Reshaping a nanobody against the chemotaxis protein CheW

The nanobody covered a patch of Clostridium CheW built mostly from beta strands, with a little helix and loop alongside. This surface mixed nonpolar valine and isoleucine side chains with polar and charged groups, and it offered exposed backbone for hydrogen bonding. All structures and changes in binding described here were computed, and none was measured.

Target sequence: MQVVVFSIEKSYFAINTNIVQSIDNTMRITRVPRSSKFIKGLINIRGSIKTLVNINLILDVAENSPKENIIILSLKEEDIAIEVDFVKEVLEIKEKDVEALDECDKDYMLGVLRRNNNLITVLDMEKLIQNII

Starting nanobody sequence: EVQVVESGGGLVQPGGSLRLSCAASGFTPSSDNYSIAWYRQAPGNQHERVAIIKDDGSTEYPDSVKGRFTISRDNAKNTGYLQMNSLKSEDTAVYYCAREEPYEGVPFTINYWGQGTQVTVSS

Predicted starting complex, target first:
């Protein structure tokens, strides 16, 4: 399976490439008044409006680092966008390389991947967004 | 690091012409396997793609600019061009260049946008 590896606040995360529509450099965000706290705003990707979800808030991490990349995701209900600090790489991995997390109550965390002295958390974005919406 | 810079915008009278340039730099040598696209955005409007040129040289335009705009590329200079003829007041916008690079083995692209160049068509 292939995953996109990205960084948020000194941590690495990975998602399956099969839900990735595009990776863009950062762009202007239009704020939406009185939206959910998990909605950062709207972005215009090549004439298509996408809801930008606050991935930092969902993962309960601070937002101190600048965002360099936007990842457009094709989810079951709708397309969304997330801002990440940067996209590191695309990896080919085996499912057996993803180590399950013991005593984890978070169904959106599929497990961890070890690579070059880094720990990468593999996420299920459908479940992550479903739990918020 | 890849950088994309637009230039050639300005003020022009209706019926006039402009040529926009999209210079890319900072990428590793690769095949010419990428697309160059031009988008525009007027205040309060969404982005509209006005031209795309693919790696095989094929082009696409929306009806709003077809026959008036011509996109081209010079791979040796890593530069794309948008020739805009018979300009109208409704063509007034900020014009953005996007370089769309495929990533091997995946169905998506990595895209690099410039900061834009202003085109104003006014008498």
């Amino acid at each position: 399976m292939q995953v996109v590896v990205f960084s948020i606040e000194k941590s690495y995360f990975a998602i399956n490439t099969n839900i990735v529509q595009s990776i863009d450099n950062t762009m202007r965000i239009t704020r939406v008044p009185r939206s959910s706290k998990f909605i950062k705003g709207l972005i215009n990707i090549r004439g298509s409006i996408k809801t930008l979800v606050n991935i930092n808030l969902i993962l309960d991490v601070a937002e101190n680092s600048p965002k360099e990349n936007i990842i457009i995701l094709s989810l079951k209900e709708e397309d969304i966008a997330i801002e990440v600090d940067f996209v590191k790489e695309v990896l080919e991995i085996k499912e057996k390389d993803v180590e399950a997390l013991d005593e984890c109550d978070k169904d959106y965390m599929l497990g961890v991947l070890r690579r070059n002295n880094n720990l990468i958390t593999v996420l299920d974005m459908e479940k992550l967004i479903q739990n918020i919406i | 690091e890849v950088q994309v810079v637009e230039s050639g915008g300005g003020l022009v009278q209706p019926g006039g012409s402009l040529r926009l340039s999209c210079a890319a730099s900072g990428f590793t040598p690769s095949s010419d396997n990428y697309s160059i696209a031009w988008y525009r955005q007027a205040p309060g409007n969404q982005h509209e793609r006005v031209a795309i040129i693919k790696d095989d040289g094929s082009t696409e335009y929306p009806d709003s600019v077809k026959g008036r705009f011509t996109i081209s590329r010079d791979n040796a200079k890593n530069t794309g061009y948008l020739q805009m003829n018979s300009l109208k007041s409704e063509d007034t916008a900020v014009y953005y260049c996007a370089r769309e690079e495929p990533y091997e083995g995946v169905p998506f692209t990595i895209n690099y946008w410039g900061q834009g160049t202003q085109v104003t068509v006014s008498s």

The starting binder relied mainly on its third complementarity-determining loop, CDR3. There, Thr109 and Asn111 formed backbone hydrogen bonds with target Ile23, and Asn111 also bonded to target Asp24 and Asn25. Binder Phe108 lay against target Val4, Thr17, Val20, Gln21 and Ile23. From the binder's framework, Trp113 met target Asp24, Asn25 and Arg46, while Tyr39 and His47 touched target Arg46 and Asn44, respectively. Each design below was made by editing the best binder so far, called the baseline, and was compared with it.

1. With isoleucine in place of Glu104 in CDR3, predicted binding deteriorated against the baseline. The glutamate had made no steady contact with the target, and the edited binder could not be placed with confidence, so contacts did not explain the loss. The starting binder remained the baseline.

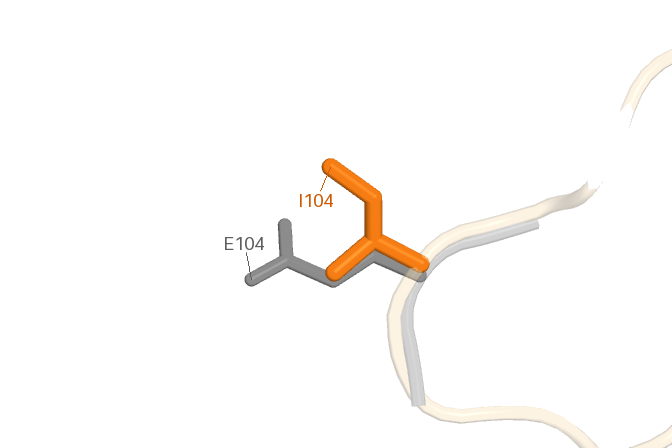
Isoleucine (orange) in place of binder Glu104 (gray), with no target residue (blue in close-ups) near enough to be drawn. Each close-up shows one of several predicted models, with close polar atoms joined by dashes; a bond that most other predictions lack is treated as absent in the text.

2. The design with valine in place of Tyr103 and tyrosine in place of Thr109, modelled with the target, appeared to be a far weaker binder. Within CDR3, Tyr103 had rested on target Val90, and Thr109 had paired its backbone with target Ile23. No reliable pose emerged. Shortening one contact residue or adding a ring beside the paired backbones could each have been responsible, and neither edit was kept.

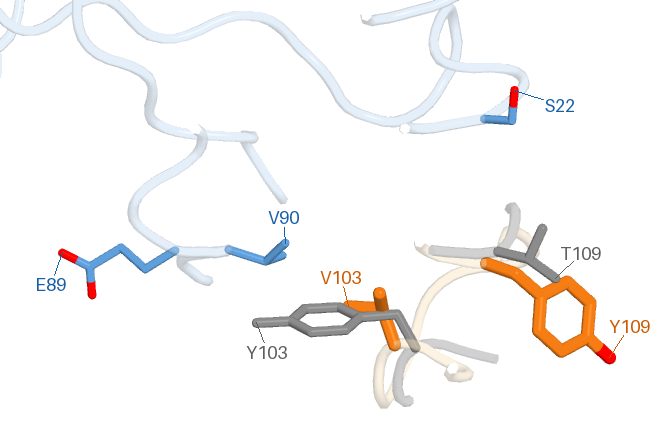
Valine in place of binder Tyr103 and tyrosine in place of Thr109, with target Ser22, Glu89 and Val90.

3. For the binder carrying alanine in place of Gly105 and histidine in place of Thr109, predicted association was strongly disfavored relative to the baseline. Gly105, in CDR3, had only grazed target Gln2, and the new complex was too uncertain to read. This design again put a ring at position 109, which suggested little tolerance for bulk there, although the loss of a flexible glycine could also have mattered.

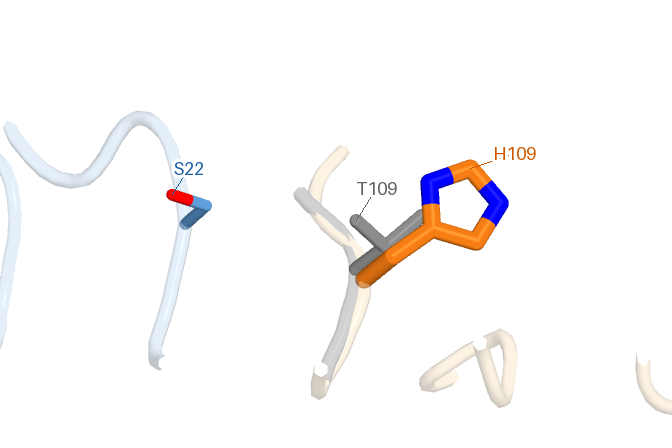
Histidine in place of binder Thr109, beside target Ser22.

4. Phenylalanine in place of both Tyr103 and Tyr112 gave much weaker computed binding. Each edit removed only a hydroxyl group from a CDR3 ring, one lying on target Val90 and the other just brushing target Asn25. Even so, the binder no longer took up a dependable pose. The old contacts did not reveal why, or which hydroxyl mattered, and the baseline stood.

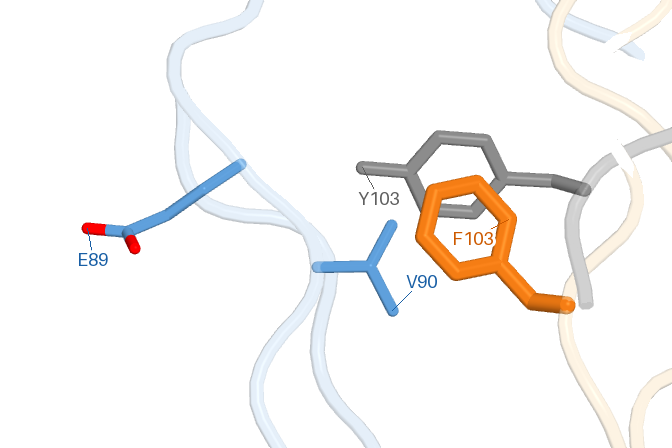
Phenylalanine in place of binder Tyr103, with target Glu89 and Val90.

5. Introduced together, lysine in place of Tyr103 and serine in place of Asn111 were a large setback for predicted binding. The lysine replaced a ring on target Val90 with a charged chain, while serine shortened a residue that had touched and hydrogen-bonded to target Asp24. Either change might have loosened the interface, but there was no trustworthy pose in which to check. Both were dropped.

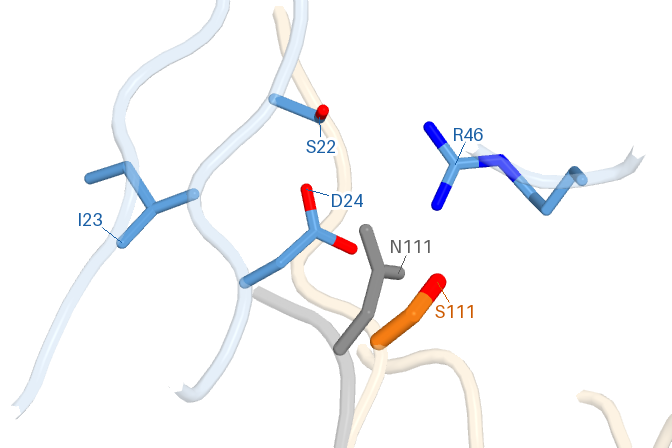
Serine in place of binder Asn111, laid onto the earlier design's pose, with target Ser22, Ile23, Asp24 and Arg46.

6. With alanine in place of Val106 in CDR3, predicted binding went up. The valine had leaned on target Thr17, whereas the alanine sat against target Val90. Binder Tyr103 gained contact with target Ile23 and Val87, and binder Ile110 with target Ile23, although binder Phe108 lost touch with target Gln21. The smaller side chain probably let the loop settle more closely over the nonpolar strand residues. This design became the baseline.

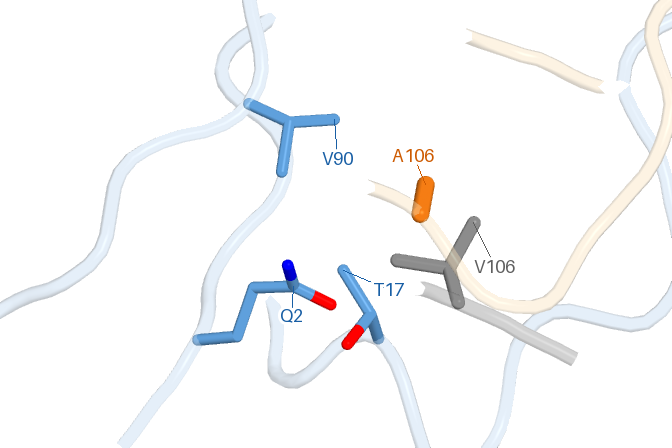
Alanine in place of binder Val106, with target Gln2, Thr17 and Val90.

7. With leucine in place of both Pro102 and Tyr103, predicted binding improved over the baseline. CDR3 position 102 had no lasting target contact before or after. Leu103 stayed on target Val90 but gave up the tyrosine's contacts with target Ile23 and Val87. Binder Ile110 now reached that Val87, and binder Tyr112 settled on target Asn25. In the framework, His47 moved from target Asn44 to Arg46, which binder Tyr39 released, while in the loop Pro107 left target Thr17. Leucine is a good nonpolar partner for valine, and removing proline may have relaxed the loop, but their contributions could not be separated. Both edits were carried forward.

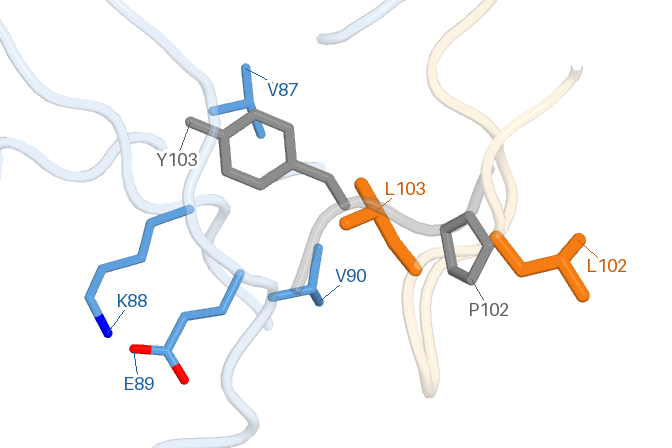
Leucine in place of binder Pro102 and Tyr103, with the old binder laid onto the new pose beside target Val87, Lys88, Glu89 and Val90.

8. The design with arginine in place of Gly105 and aspartate in place of Asn111 was, as modelled, a weaker binder. Arg105 kept a backbone hydrogen bond to target Gln2 and added a bond to the backbone of target Val90. Asp111 preserved the pairing with target Ile23 and Asn25 but lost the asparagine's side-chain bond to the backbone of that Ile23. It also brought a negative charge close to target Asp24. Repulsion and the missing hydrogen-bond donor plausibly outweighed the gains, and the baseline was retained.

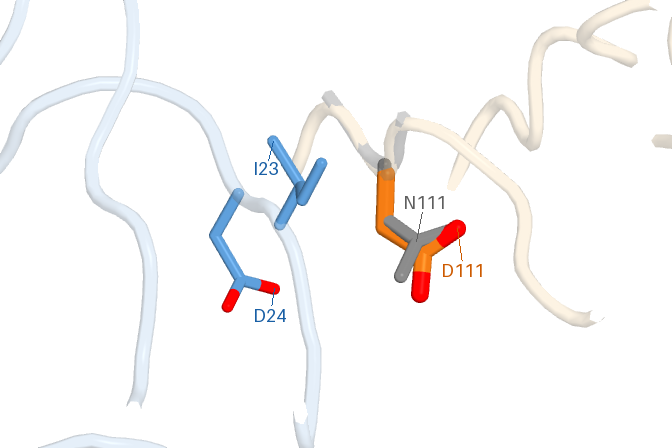
Aspartate in place of binder Asn111, with target Ile23 and Asp24.

9. For the binder carrying leucine in place of Ile110 and valine in place of Tyr112, computed association was heavily disfavored. In CDR3, Leu110 still touched target Ile23 but no longer reached target Val87. Tyr112 had lain against target Asn25 and Glu68 and hydrogen-bonded to the glutamate, whereas valine merely skimmed the asparagine. Binder Phe108 also exchanged target Val90 for Val4. New contacts elsewhere apparently could not make up for these losses, and neither edit was kept.

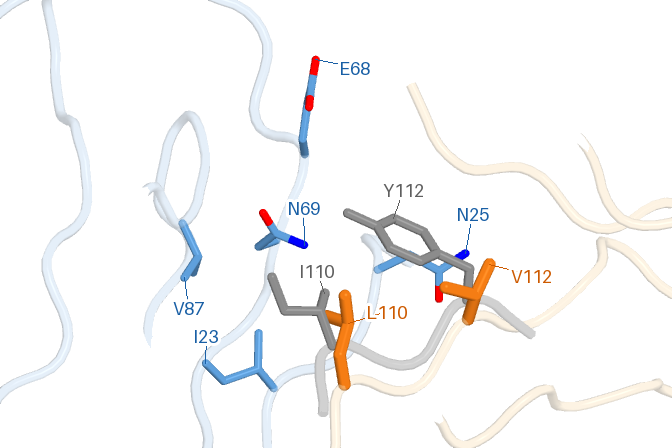
Leucine in place of binder Ile110 and valine in place of Tyr112, with target Ile23, Asn25, Glu68, Asn69 and Val87.

10. Arginine in place of Leu102 and tyrosine in place of Ile110 gave far weaker computed binding. Position 102 still had no steady partner, and Tyr110 touched target Ile23 and Val87 as isoleucine had. However, the pose shifted. Despite some new contacts, binder Ala106 came off target Val90, and binder Tyr112 off target Asn25. The broad ring may have displaced the loop, though an effect of the new charge could not be excluded. The baseline was unchanged.

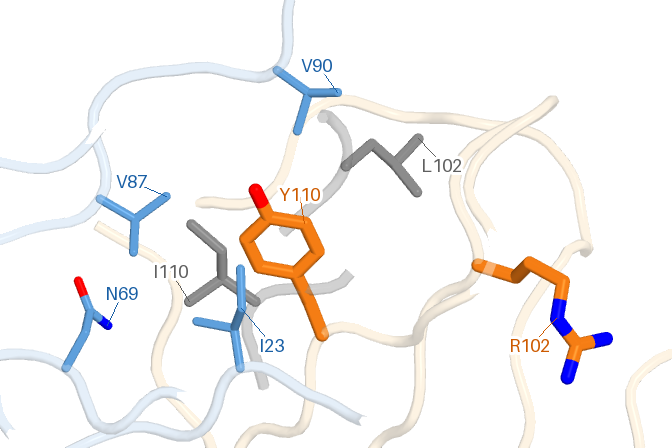
Tyrosine in place of binder Ile110 and arginine in place of Leu102, with target Ile23, Asn69, Val87 and Val90.

11. Introduced into the baseline, glutamine in place of Gly105 and serine in place of Tyr112 were a major setback for predicted binding. Position 105 lost its backbone hydrogen bond to target Gln2. Serine scarcely met target Asn25 and lost target Glu68, suggesting that a hydroxyl was of little use without the ring's reach. The binder also shifted, drawing its Ile110 off target Val87 and bringing its Glu1 near the like charge of target Glu68. Both edits were discarded.

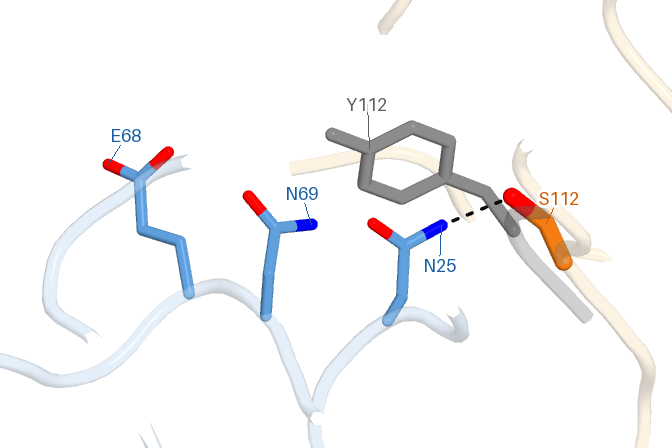
Serine in place of binder Tyr112, with target Asn25, Glu68 and Asn69.

12. With serine in place of both Thr109 and Asn111, predicted binding went down. Position 109 made only glancing contact with target Ile23 in either form. Ser111 held the backbone pairing with target Ile23 and Asn25 but lacked the asparagine's extra hydrogen bond to the backbone of that Ile23. This missing bond was the likeliest explanation, although the edit was not tested alone. The baseline stayed.

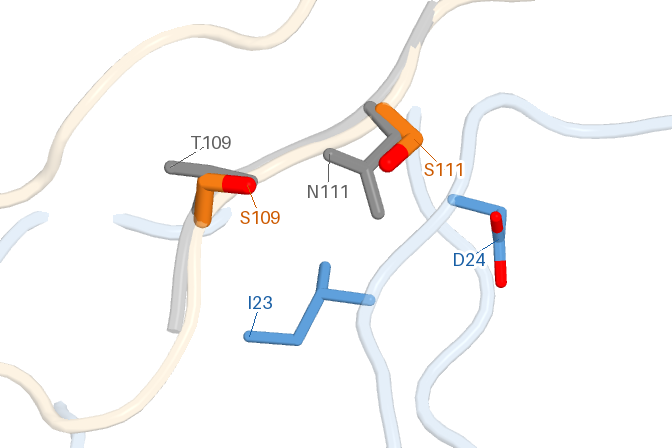
Serine in place of binder Thr109 and Asn111, with target Ile23 and Asp24.

13. With methionine in place of Gly105 and leucine in place of Pro107, predicted binding deteriorated sharply. Met105 kept the backbone bond to target Gln2, while Leu107 lost the proline's faint touch on that residue. Elsewhere, binder Ala106 and Phe108 both left target Val90, and binder Tyr112 lost its hydrogen bond to target Glu68. Glycine and proline often shape turns, so replacing them may have distorted CDR3. Neither edit was carried forward.

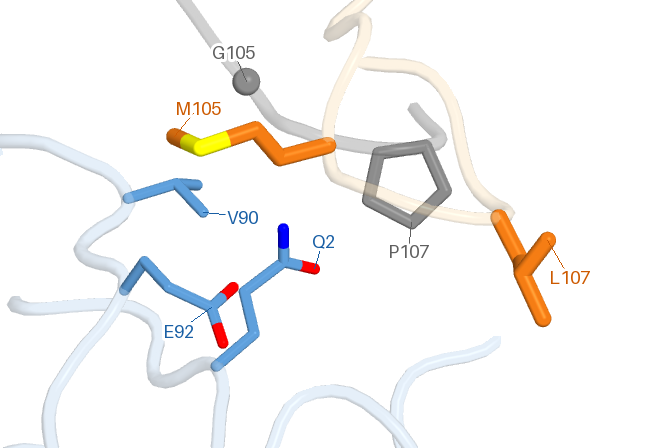
Methionine in place of binder Gly105 and leucine in place of Pro107, with target Gln2, Val90 and Glu92.

14. The design with asparagine in place of Ser35 and arginine in place of Ile110, modelled in the complex, appeared to be a stronger binder. Position 35, in CDR1, had no steady target contact with either side chain. Arg110 preserved the packing against target Ile23 and Val87 and added a hydrogen bond to that valine's backbone. Arginine's flexible hydrocarbon stem can cover nonpolar surface while its tip donates a bond. That plausibly explained the gain, though an indirect contribution from Asn35 remained possible. Both edits entered the baseline.

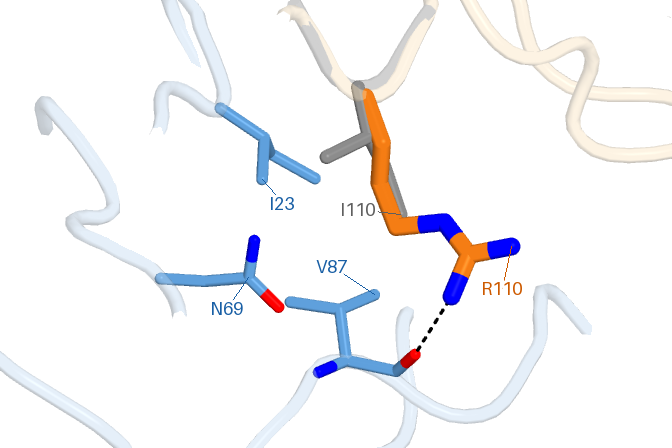
Arginine in place of binder Ile110, with target Ile23, Asn69 and Val87.

15. For the binder carrying glycine in place of Pro107 and isoleucine in place of Asn111, predicted association was much less favorable than for the baseline. The proline had hardly touched target Gln2, but the asparagine had bonded to target Ile23 and Asn25. No convincing pose was found. Glycine may have made the loop too mobile, and isoleucine's side chain could not supply the amide's hydrogen bond. Both edits were set aside.

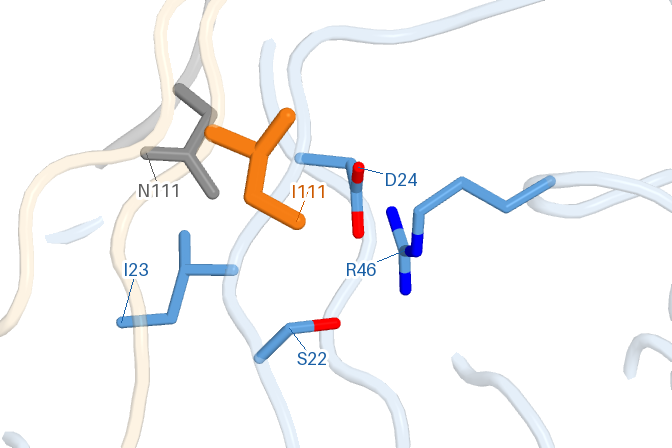
Isoleucine in place of binder Asn111, with target Ser22, Ile23, Asp24 and Arg46.

16. Tyrosine in place of both Leu103 and Phe108 gave much weaker computed binding. Leu103 had rested on target Val90, and Phe108 had nestled among target Thr17, Val20, Ile23 and Val90. The edited binder's placement was uncertain. An added hydroxyl may have fitted poorly in the largely nonpolar site around position 108, but restoring Tyr103 to the altered loop could also have been costly. Neither edit was kept.

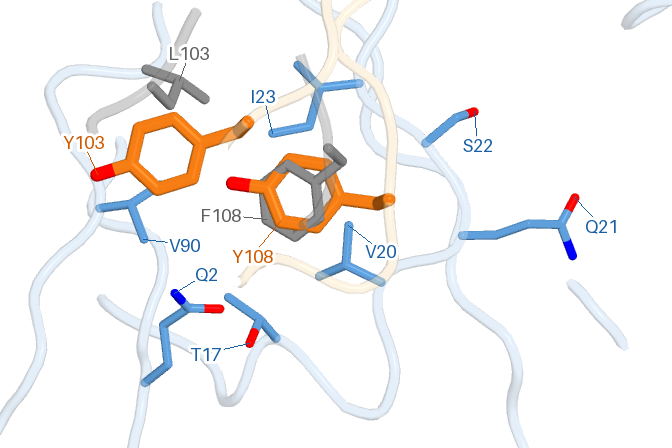
Tyrosine in place of binder Leu103 and Phe108, with target residues including Thr17, Val20, Ile23 and Val90.

The best binder overall was design 14, which had a confidently modelled interface and was predicted to bind far better than the start. It carried asparagine in place of Ser35, leucine in place of Pro102 and Tyr103, alanine in place of Val106, and arginine in place of Ile110.

Final nanobody sequence: EVQVVESGGGLVQPGGSLRLSCAASGFTPSSDNYNIAWYRQAPGNQHERVAIIKDDGSTEYPDSVKGRFTISRDNAKNTGYLQMNSLKSEDTAVYYCAREELLEGAPFTRNYWGQGTQVTVSS

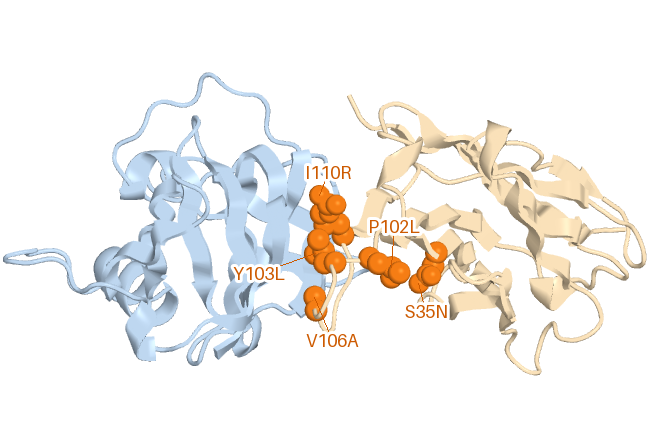
The whole final complex, with the target pale blue, the binder pale orange and the side chains that differ from the start as orange spheres.

The predictions favored a CDR3 that covered the target's nonpolar residues and hydrogen-bonded around them. Target Val90 was suited by leucine at binder position 103 and a small alanine at 106, the only edit to show a predicted benefit on its own. Phenylalanine at 108 covered target Thr17, Val20, Ile23 and Val90. At 110, the favored residue was arginine, which both lay on target Ile23 and Val87 and bonded to the backbone. The polar contacts came mainly from binder Asn111 on target Ile23 and Asn25, binder Tyr112 on target Glu68 and Asn69, and binder Trp113 on target Asp24 and Asn25. That tryptophan and binder His47, neither of which was edited, also covered target Arg46.

The predictions disfavored designs that put a negative charge beside target Asp24, removed the binder's amide at 111 or tyrosine at 112, introduced rings at 109 or 110, or added a hydroxyl at 108. They also favored keeping binder Glu104, Gly105 and Pro107, despite their limited direct contact. Apart from the one on Glu104, these cautions came from paired edits, so they were less certain for any single position.